# Varying a minibinder against the FDX-ACB domain of phenylalanine–tRNA ligase

The target was the FDX-ACB domain of the phenylalanine–tRNA ligase beta subunit from Blochmanniella floridana: SKFPKNYRDISLIIPTHISASSVIETCKKIGIINLTEVKLIDVYTGRNIPTNFKSLTIKLTLQSKTHTLKEQEIKEIIIICTTTLKKHFNAIFR

The starting design was an 88-residue minibinder: QKRKSLSDRAIERMEALGIDSDDIAGSYNALIIAARLGGKKGEKGLRKVIKAVVKKYPKQAKEIRDLFKELYEALKKEMEKAEKEENQ

A model of the two together, with the target as the first chain:
């Protein structure tokens, strides 16, 4: 594609028994148009994370084949991902 | 083909109706939101996206309504299946 990529990071808190790969696959399986890649960039279990929980940071790559994505289009994709992960895994975002 | 996704089929069908690619992406992603909500809120979302697209493509109104209802139900079915597999 000739149009620019957009990257957005989202961070979520989930129980440690839930794999990062299952979170990534859940995002991919939604079938969102213009979401081209979902990948893990960090896992954190330090201070301020409850015992038996972990923080994941995932990077979303957003790109259209036909135009430069507008901020509203990007926001809609982020909402779909976070809403899905919240419902599916009881994820806490922040 | 075994790996042709619902989104790929939706794109093809909306292209066949003459809907611009920007409107295809926006409407399909809006259908995902509506299907995730489900129930009365989901049906309201479905009607809203149909209304917006029909306004822009009035000649294809019947086809858009039929297609978007079909996609909405297909999306709901896929989401329910995924939720059952996770809970079982």
């Amino acid at each position: 594609s000739k149009f620019p990529k957009n990257y957005r990071d989202i961070s979520l808190i989930i129980p440690t028994h839930i794999s990062a790969s299952s979170v990534i696959e859940t995002c991919k399986k939604i079938g969102i148009i213009n979401l081209t890649e979902v990948k893990l960039i960090d896992v954190y279990t330090g201070r301020n994370i409850p015992t038996n929980f972990k923080s994941l940071t995932i990077k979303l790559t957003l790109q259209s084949k036909t135009h430069t994505l507008k901020e509203q289009e990007i926001k809609e994709i982020i909402i779909i991902c976070t809403t899905t992960l919240k419902k599916h895994f009881n994820a806490i975002f922040r | 083909q075994k790996r042709k996704s619902l989104s790929d089929r939706a794109i093809e069908r909306m292209e066949a109706l003459g809907i611009d690619s920007d409107d295809i992406a926006g409407s399909y992603n809006a259908l995902i939101i509506a299907a995730r909500l489900g129930g009365k809120k989901g049906e309201k979302g479905l009607r809203k996206v149909i209304k917006a697209v029909v306004k822009k493509y009035p000649k294809q109104a019947k086809e858009i309504r039929d297609l978007f209802k079909e996609l909405y139900e297909a999306l709901k079915k896929e989401m329910e299946k995924a939720e059952k597999e996770e809970n079982q």

All structures and outcomes here are a model's predictions, plausible but unverified by experiment.

The site combined a target loop, Gly31 to Asn34, with helices carrying Ile30, Ile80, Thr83, Thr84, Lys87, His88 and Phe89. Another target loop supplied the polar Thr66, His67 and Lys70. The binder's second helix made most of the starting contacts, with help from its first and fourth.

Each variant was built on the current lead, the best design so far, and its mutations were carried forward only if it ranked higher.

## Variant 1: glutamate in place of Asp22, valine in place of Arg36

Compared with the starting design, the variant with glutamate in place of Asp22 and valine in place of Arg36 was predicted to bind far better. On the binder's second helix, Arg36 had rested on target Thr84, close to the like charge of target Lys87. Valine instead met target Thr83 and made a backbone hydrogen bond to that lysine. Binder Glu22 still touched target His67, but lost the aspartate's hydrogen bonds to it and to target Thr66, and sat near the negative target Glu73.

Relief of repulsion at position 36 is a plausible explanation, though the two mutations were not separated. Both were carried forward.

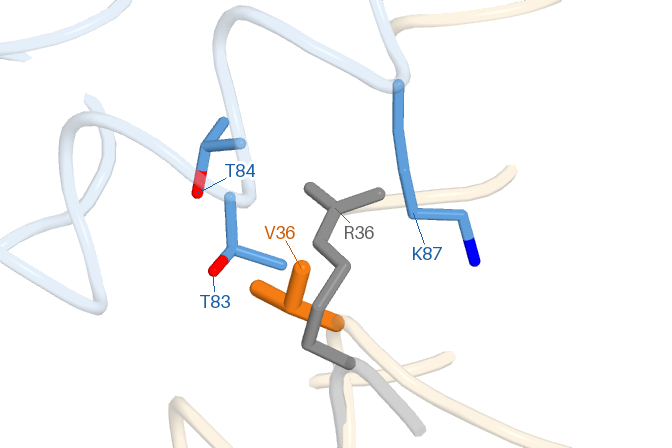
Valine (orange) in place of binder Arg36 (gray), with target Thr83, Thr84 and Lys87 in blue. In every panel, a dashed line is a polar contact in that particular model; the text follows the consensus of the predictions, so the two can differ.

## Variant 2: alanine in place of Glu86

Modeled here was alanine in place of Glu86, and it was predicted to enhance binding. This fourth-helix glutamate had hydrogen-bonded to target His88, whereas alanine lay against target Phe89. Binder Glu83 also settled against target Lys87, while binder Ser21 lost its hydrogen bond to target Thr66. A methyl group beside an aromatic ring may have been worth more than the polar contacts, and alanine also favors helices. This became the current lead.

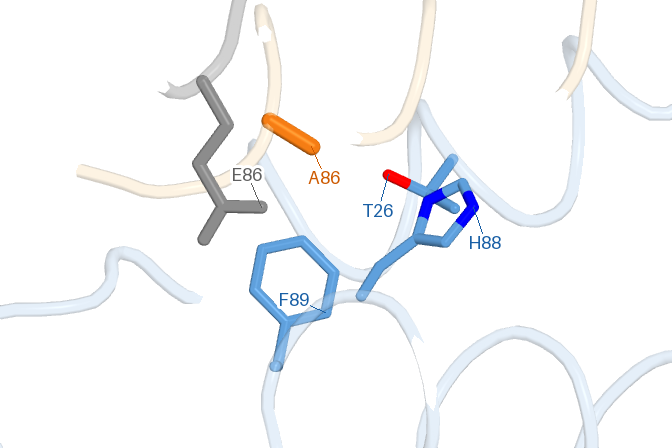
Alanine in place of binder Glu86, with target Thr26, His88 and Phe89.

## Variant 3: leucine in place of Tyr28

Leucine in place of Tyr28 was expected to weaken the complex greatly. Both side chains reached target Ile33 from the second helix. However, binder Ile32 lost touch with target Ile32, while binder Ser7 gained a hydrogen bond to the backbone of target Gly31. The broad tyrosine ring may have supported the fit around this loop in a way leucine could not.

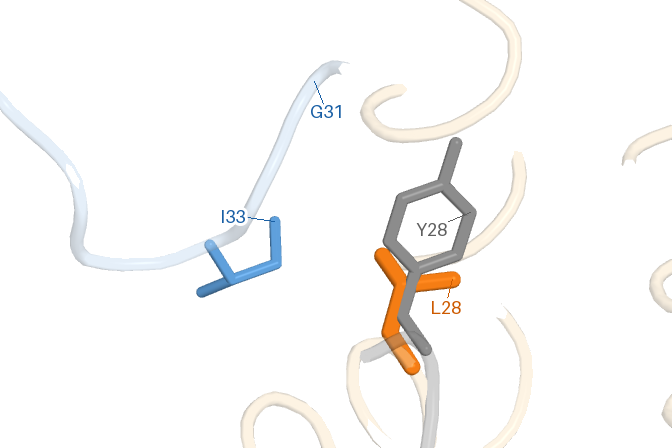
Leucine in place of binder Tyr28, with target Gly31 and Ile33.

## Variant 4: asparagine in place of Tyr28, isoleucine in place of Asn29

With asparagine in place of Tyr28 and isoleucine in place of Asn29, the binder's predicted hold was far looser. Both original residues had touched target Ile33, and Asn29 had also hydrogen-bonded to its backbone and contacted target Ile80. The variant could not be placed reliably, so its contacts were unknown. Losing the ring, the hydrogen-bonding amide or both could have been responsible.

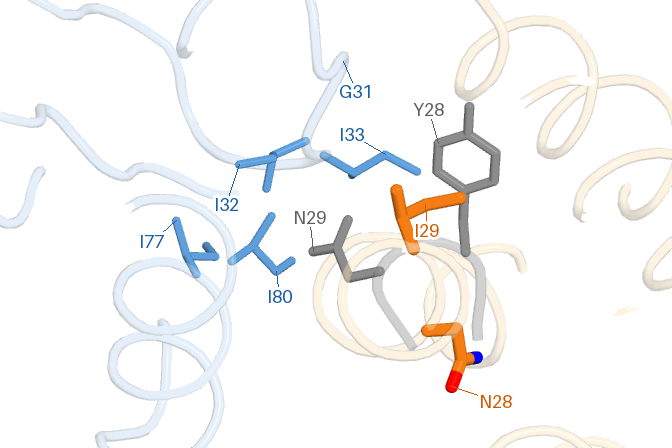
Asparagine in place of binder Tyr28 and isoleucine in place of Asn29, laid onto the earlier design's pose, with target Ile32, Ile33 and Ile80.

## Variant 5: alanine in place of Tyr28 and Val36

Alanine in place of both Tyr28 and Val36 yielded a far looser binder in the model. The originals had leaned on target Ile33 and Thr83, respectively, and no dependable arrangement emerged without them. Trimming both probably removed too much packing surface from the second helix, though each mutation's share was unclear.

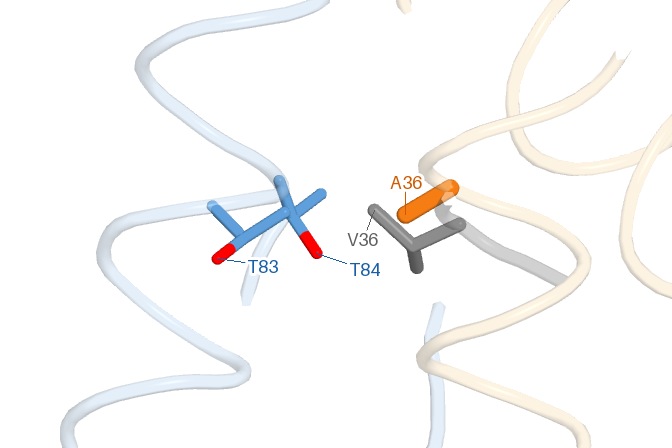
Alanine in place of binder Val36, with target Thr83 and Thr84.

## Variant 6: glutamate in place of Val36

Against the current lead, glutamate in place of Val36 was computed to be far worse. Glutamate kept the backbone hydrogen bond to target Lys87 and added a salt bridge to it, but gave up the packing against target Thr83. Binder Ser21 regained its hydrogen bond, while binder Asn29 and Glu83 lost packing against target Ile33 and Lys87, respectively. A complementary charge apparently could not make up for valine's compact, nonpolar fit.

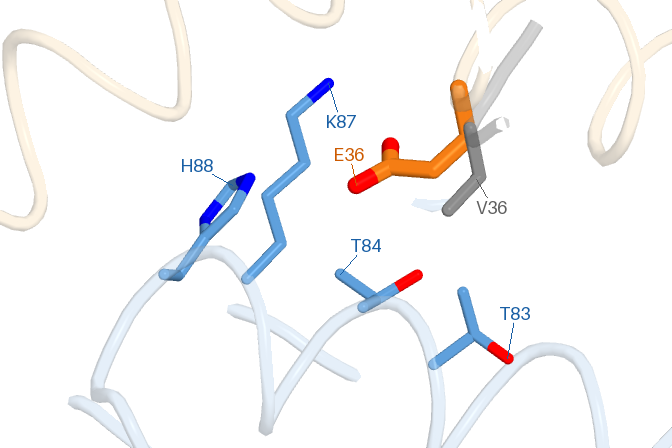
Glutamate in place of binder Val36, with target Thr83, Thr84, Lys87 and His88.

## Variant 7: lysine in place of Ile11, methionine in place of Glu83

This model carried lysine in place of Ile11 and methionine in place of Glu83, and predicted binding was severely impaired. On the first helix, Ile11 had touched target Ile33, but lysine found no lasting partner. On the fourth, methionine kept the glutamate's contact with target His88 and lost the one with target Lys87. Either loss could have mattered, and a new salt bridge from binder Glu85 to target Lys29 did not compensate.

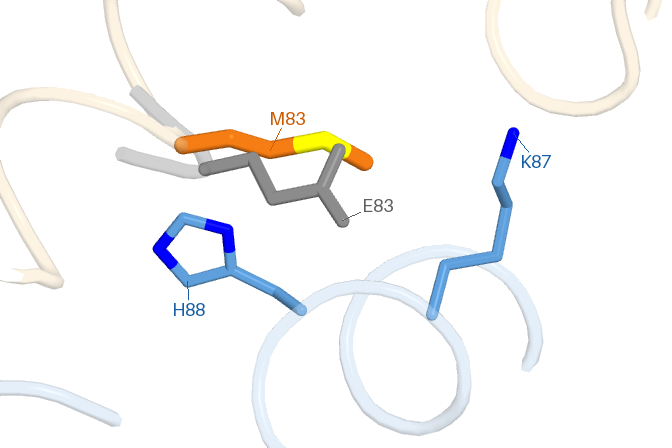
Methionine in place of binder Glu83, with target Lys87 and His88.

## Variant 8: valine in place of Ile32

Valine in place of the binder's Ile32 was expected to leave the complex much weaker. From the second helix, isoleucine had spanned target Ile30, Ile32 and Ile80. Valine, one carbon smaller, reached only the last of these. Binder Glu22 also lost a salt bridge to target Lys70 that was present in the current lead, while binder Glu85 gained one to target Lys29. An underfilled hydrophobic cluster was the likeliest cause.

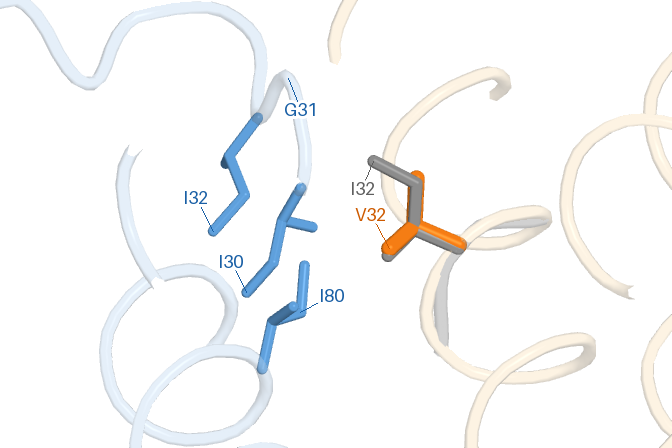
Valine in place of binder Ile32, with target Ile30, Gly31, Ile32 and Ile80.

## Variant 9: lysine in place of Ser7, isoleucine in place of Met79

With lysine in place of Ser7 and isoleucine in place of Met79, the predicted hold was tighter. Ser7, on the first helix, had only grazed target Gly31, whereas lysine lay against both that residue and target Ile33, plausibly using the hydrocarbon part of its long side chain. On the fourth helix, position 79 traded packing against target Ile30 for a faint contact with target His88, and binder Asn87 gained a hydrogen bond to that histidine's backbone. Neither mutation was tested alone, and both entered the current lead.

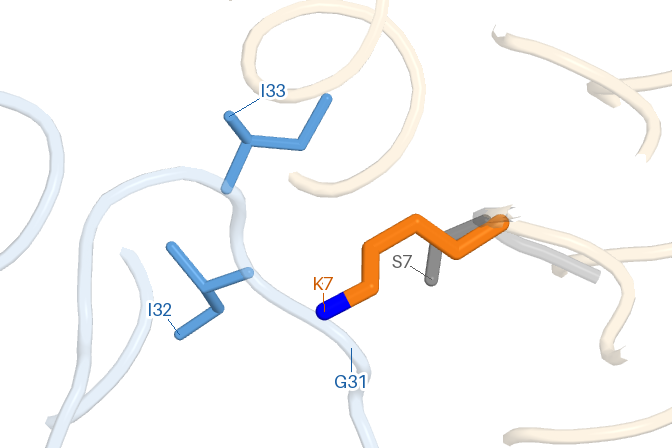
Lysine in place of binder Ser7, with target Gly31, Ile32 and Ile33.

## Variant 10: aspartate in place of Asn29

Aspartate in place of Asn29 gave a binder computed to be far looser, with no trustworthy position on the target. Asparagine had hydrogen-bonded to the backbone of target Ile33 while nestling against that residue and target Ile80. Aspartate has nearly the same shape, but lacks the amide's hydrogen-bond donor and carries a charge. Both differences probably counted against it among these isoleucines.

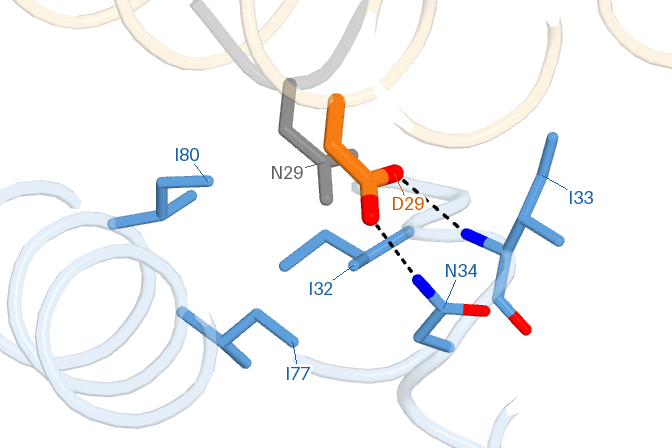
Aspartate in place of binder Asn29, with target Ile32, Ile33, Asn34, Ile77 and Ile80.

## Variant 11: valine in place of Asn87

Set beside the current lead, valine in place of Asn87 was predicted to bind about equally well, and was not kept. The asparagine's hydrogen bond to the backbone of target His88 gave way to a glancing contact. That bond, near the end of the binder's last helix, seemed to contribute little.

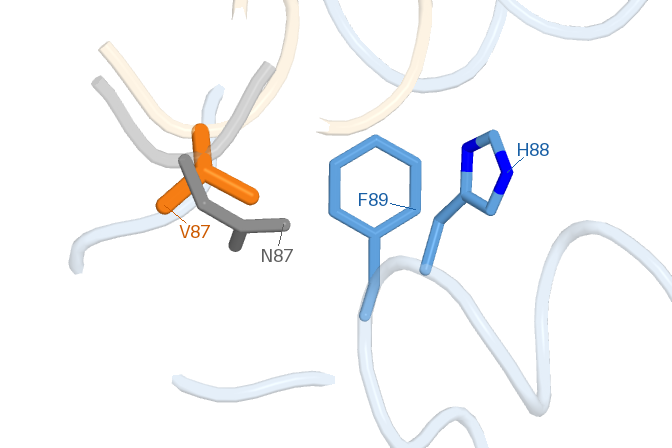
Valine in place of binder Asn87, with target His88 and Phe89.

## Variant 12: leucine in place of Ile32

When leucine was modeled in place of the binder's Ile32, it appeared to impair binding greatly. Leucine touched the same target trio of Ile30, Ile32 and Ile80, so the contacts did not explain the result. The two side chains branch at different carbons, and exact shape may have mattered as well as size.

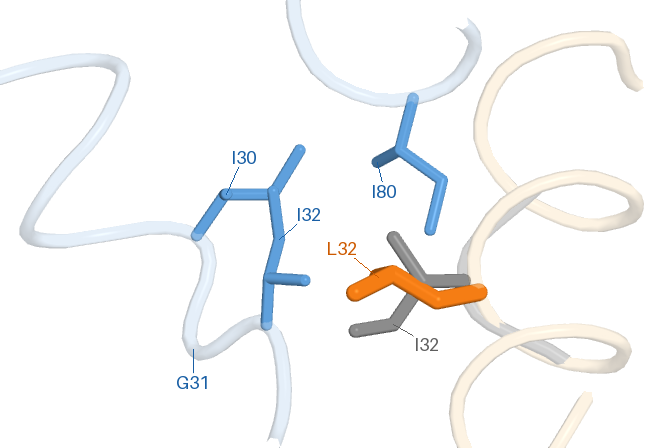
Leucine in place of binder Ile32, with target Ile30, Gly31, Ile32 and Ile80.

## Variant 13: serine in place of Lys7, leucine in place of Glu22

Serine in place of Lys7 and leucine in place of Glu22 were together expected to weaken the complex sharply. Serine merely brushed target Gly31, giving up the lysine's packing on the loop. Leucine stayed against target His67 and removed the like charge near target Glu73, but forfeited the salt bridge to target Lys70. Elsewhere, binder Glu83 lost its packing against target Lys87, and binder Glu85 paired with target Lys29. The cost could have come from either mutation or both.

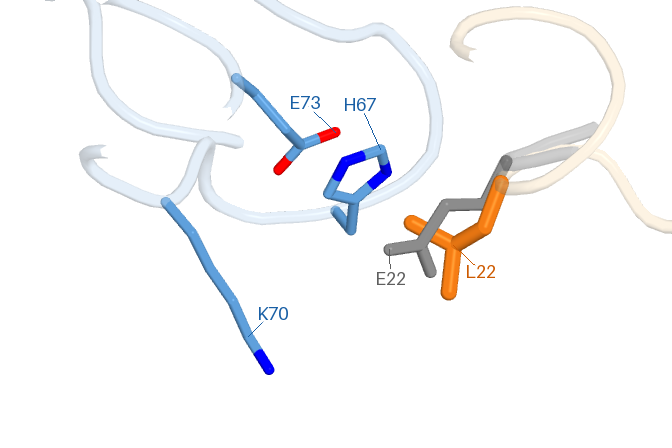
Leucine in place of binder Glu22, with target His67, Lys70 and Glu73.

## Variant 14: valine in place of Ile32, asparagine in place of Val36

The mutations were valine in place of Ile32 and asparagine in place of Val36, and the binder's computed hold became much looser. The originals had engaged the target's isoleucine cluster and its Thr83, but the new complex was too uncertain to show contacts. Valine at 32 had already fared poorly alone, so any added cost of a polar side chain at 36 could not be judged.

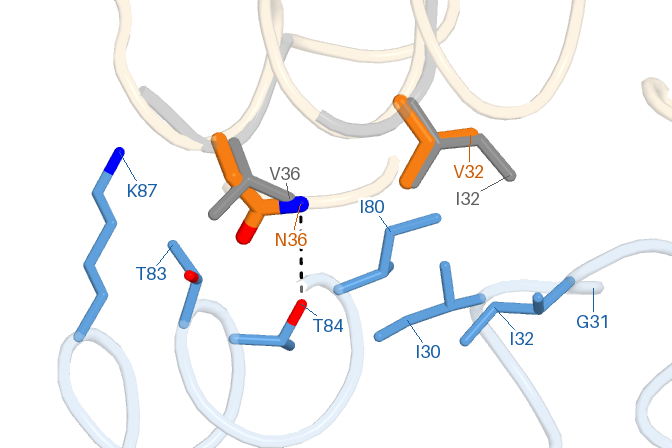
Valine in place of binder Ile32 and asparagine in place of Val36, with target Ile30, Ile32, Ile80, Thr83 and Lys87.

## Variant 15: lysine in place of Asn87

Lysine in place of Asn87 yielded a binder predicted to be roughly equivalent to the current lead, which stayed unchanged. Like valine, lysine lost the hydrogen bond to the backbone of target His88 and only skimmed that residue. Similar results from such different side chains suggested a tolerant position.

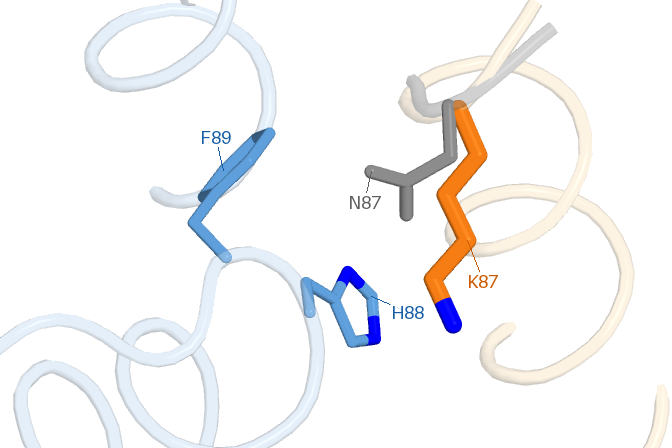
Lysine in place of binder Asn87, with target His88 and Phe89.

## Variant 16: lysine in place of Tyr28, threonine in place of Val36

Relative to the current lead, lysine in place of Tyr28 with threonine in place of Val36 was predicted to be far worse. The model settled on no clear binding mode. A flexible, charged chain replaced the ring that had met target Ile33, and a hydroxyl replaced one methyl of the valine that had met target Thr83. Added polarity at either contact may have been costly.

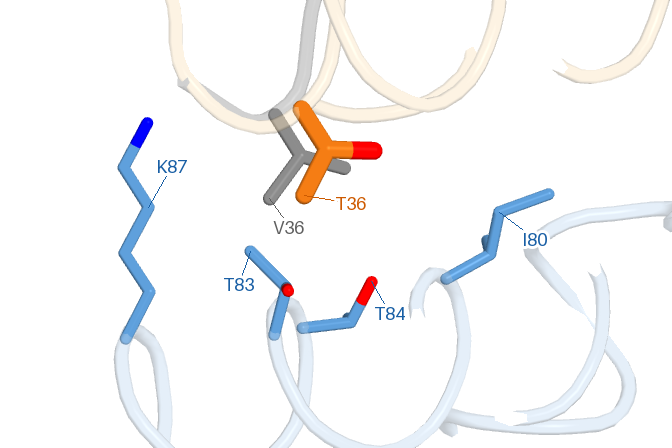
Threonine in place of binder Val36, with target Ile80, Thr83, Thr84 and Lys87.

## Variant 17: leucine in place of Ala25, aspartate in place of Asn29

Modeled together, leucine in place of Ala25 and aspartate in place of Asn29 appeared to impair binding severely. Both original second-helix residues had contacted target Ile33, and the variant's placement was unresolved. Leucine may have crowded the loop, but aspartate alone had already caused a large drop, so this said little about position 25.

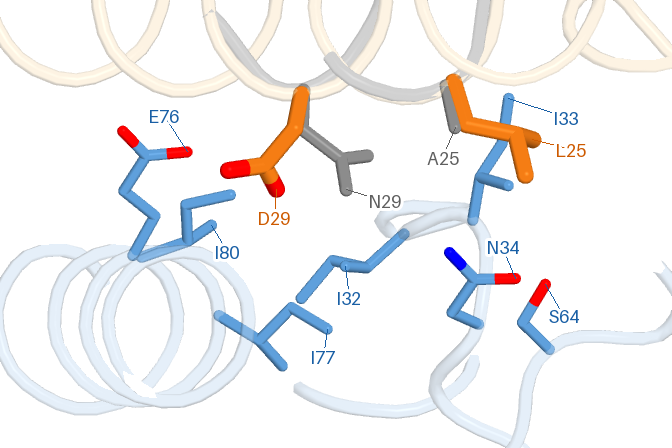
Leucine in place of binder Ala25 and aspartate in place of Asn29, laid onto the earlier design's pose, with target Ile32, Ile33, Asn34 and Ile80.

## The final design

The best design overall was variant 9: QKRKSLKDRAIERMEALGIDSEDIAGSYNALIIAAVLGGKKGEKGLRKVIKAVVKKYPKQAKEIRDLFKELYEALKKEIEKAEKEANQ

It carried lysine in place of Ser7, glutamate in place of Asp22, valine in place of Arg36, isoleucine in place of Met79 and alanine in place of Glu86. It was predicted to bind far better than the start, with a confidently modeled interface.

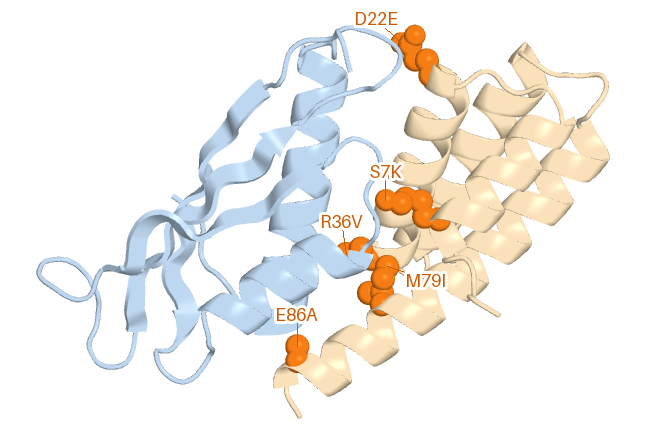
The whole final complex, with the target in pale blue, the binder in pale orange and side chains that differ from the start as orange spheres.

## What this target wants from a binder

The predictions favored a closely fitted, mostly nonpolar face on the binder's second helix: isoleucine at 32 to span target Ile30, Ile32 and Ile80, tyrosine at 28 against target Ile33, and compact valine at 36 against target Thr83. Within that face, they favored neutral asparagine at 29, hydrogen-bonded to the backbone of target Ile33. Binder Lys7, Ile11 and Ala25 completed the packing around that same target residue, while the binder's own Ile33 met target Ile80.

At the edges, the predictions preferred alanine to glutamate at binder position 86, beside target Phe89, and tolerated both replacements at binder position 87. A long side chain at 7 and glutamates at 22 and 83 belonged to the best binder, though the evidence for them came only from paired mutations.

The clearest things to avoid in the binder were a charge at 36, aspartate at 29, and the seemingly mild swaps to leucine at 28 or to valine or leucine at 32. In these models, a new salt bridge never made up for lost packing in the center of the interface.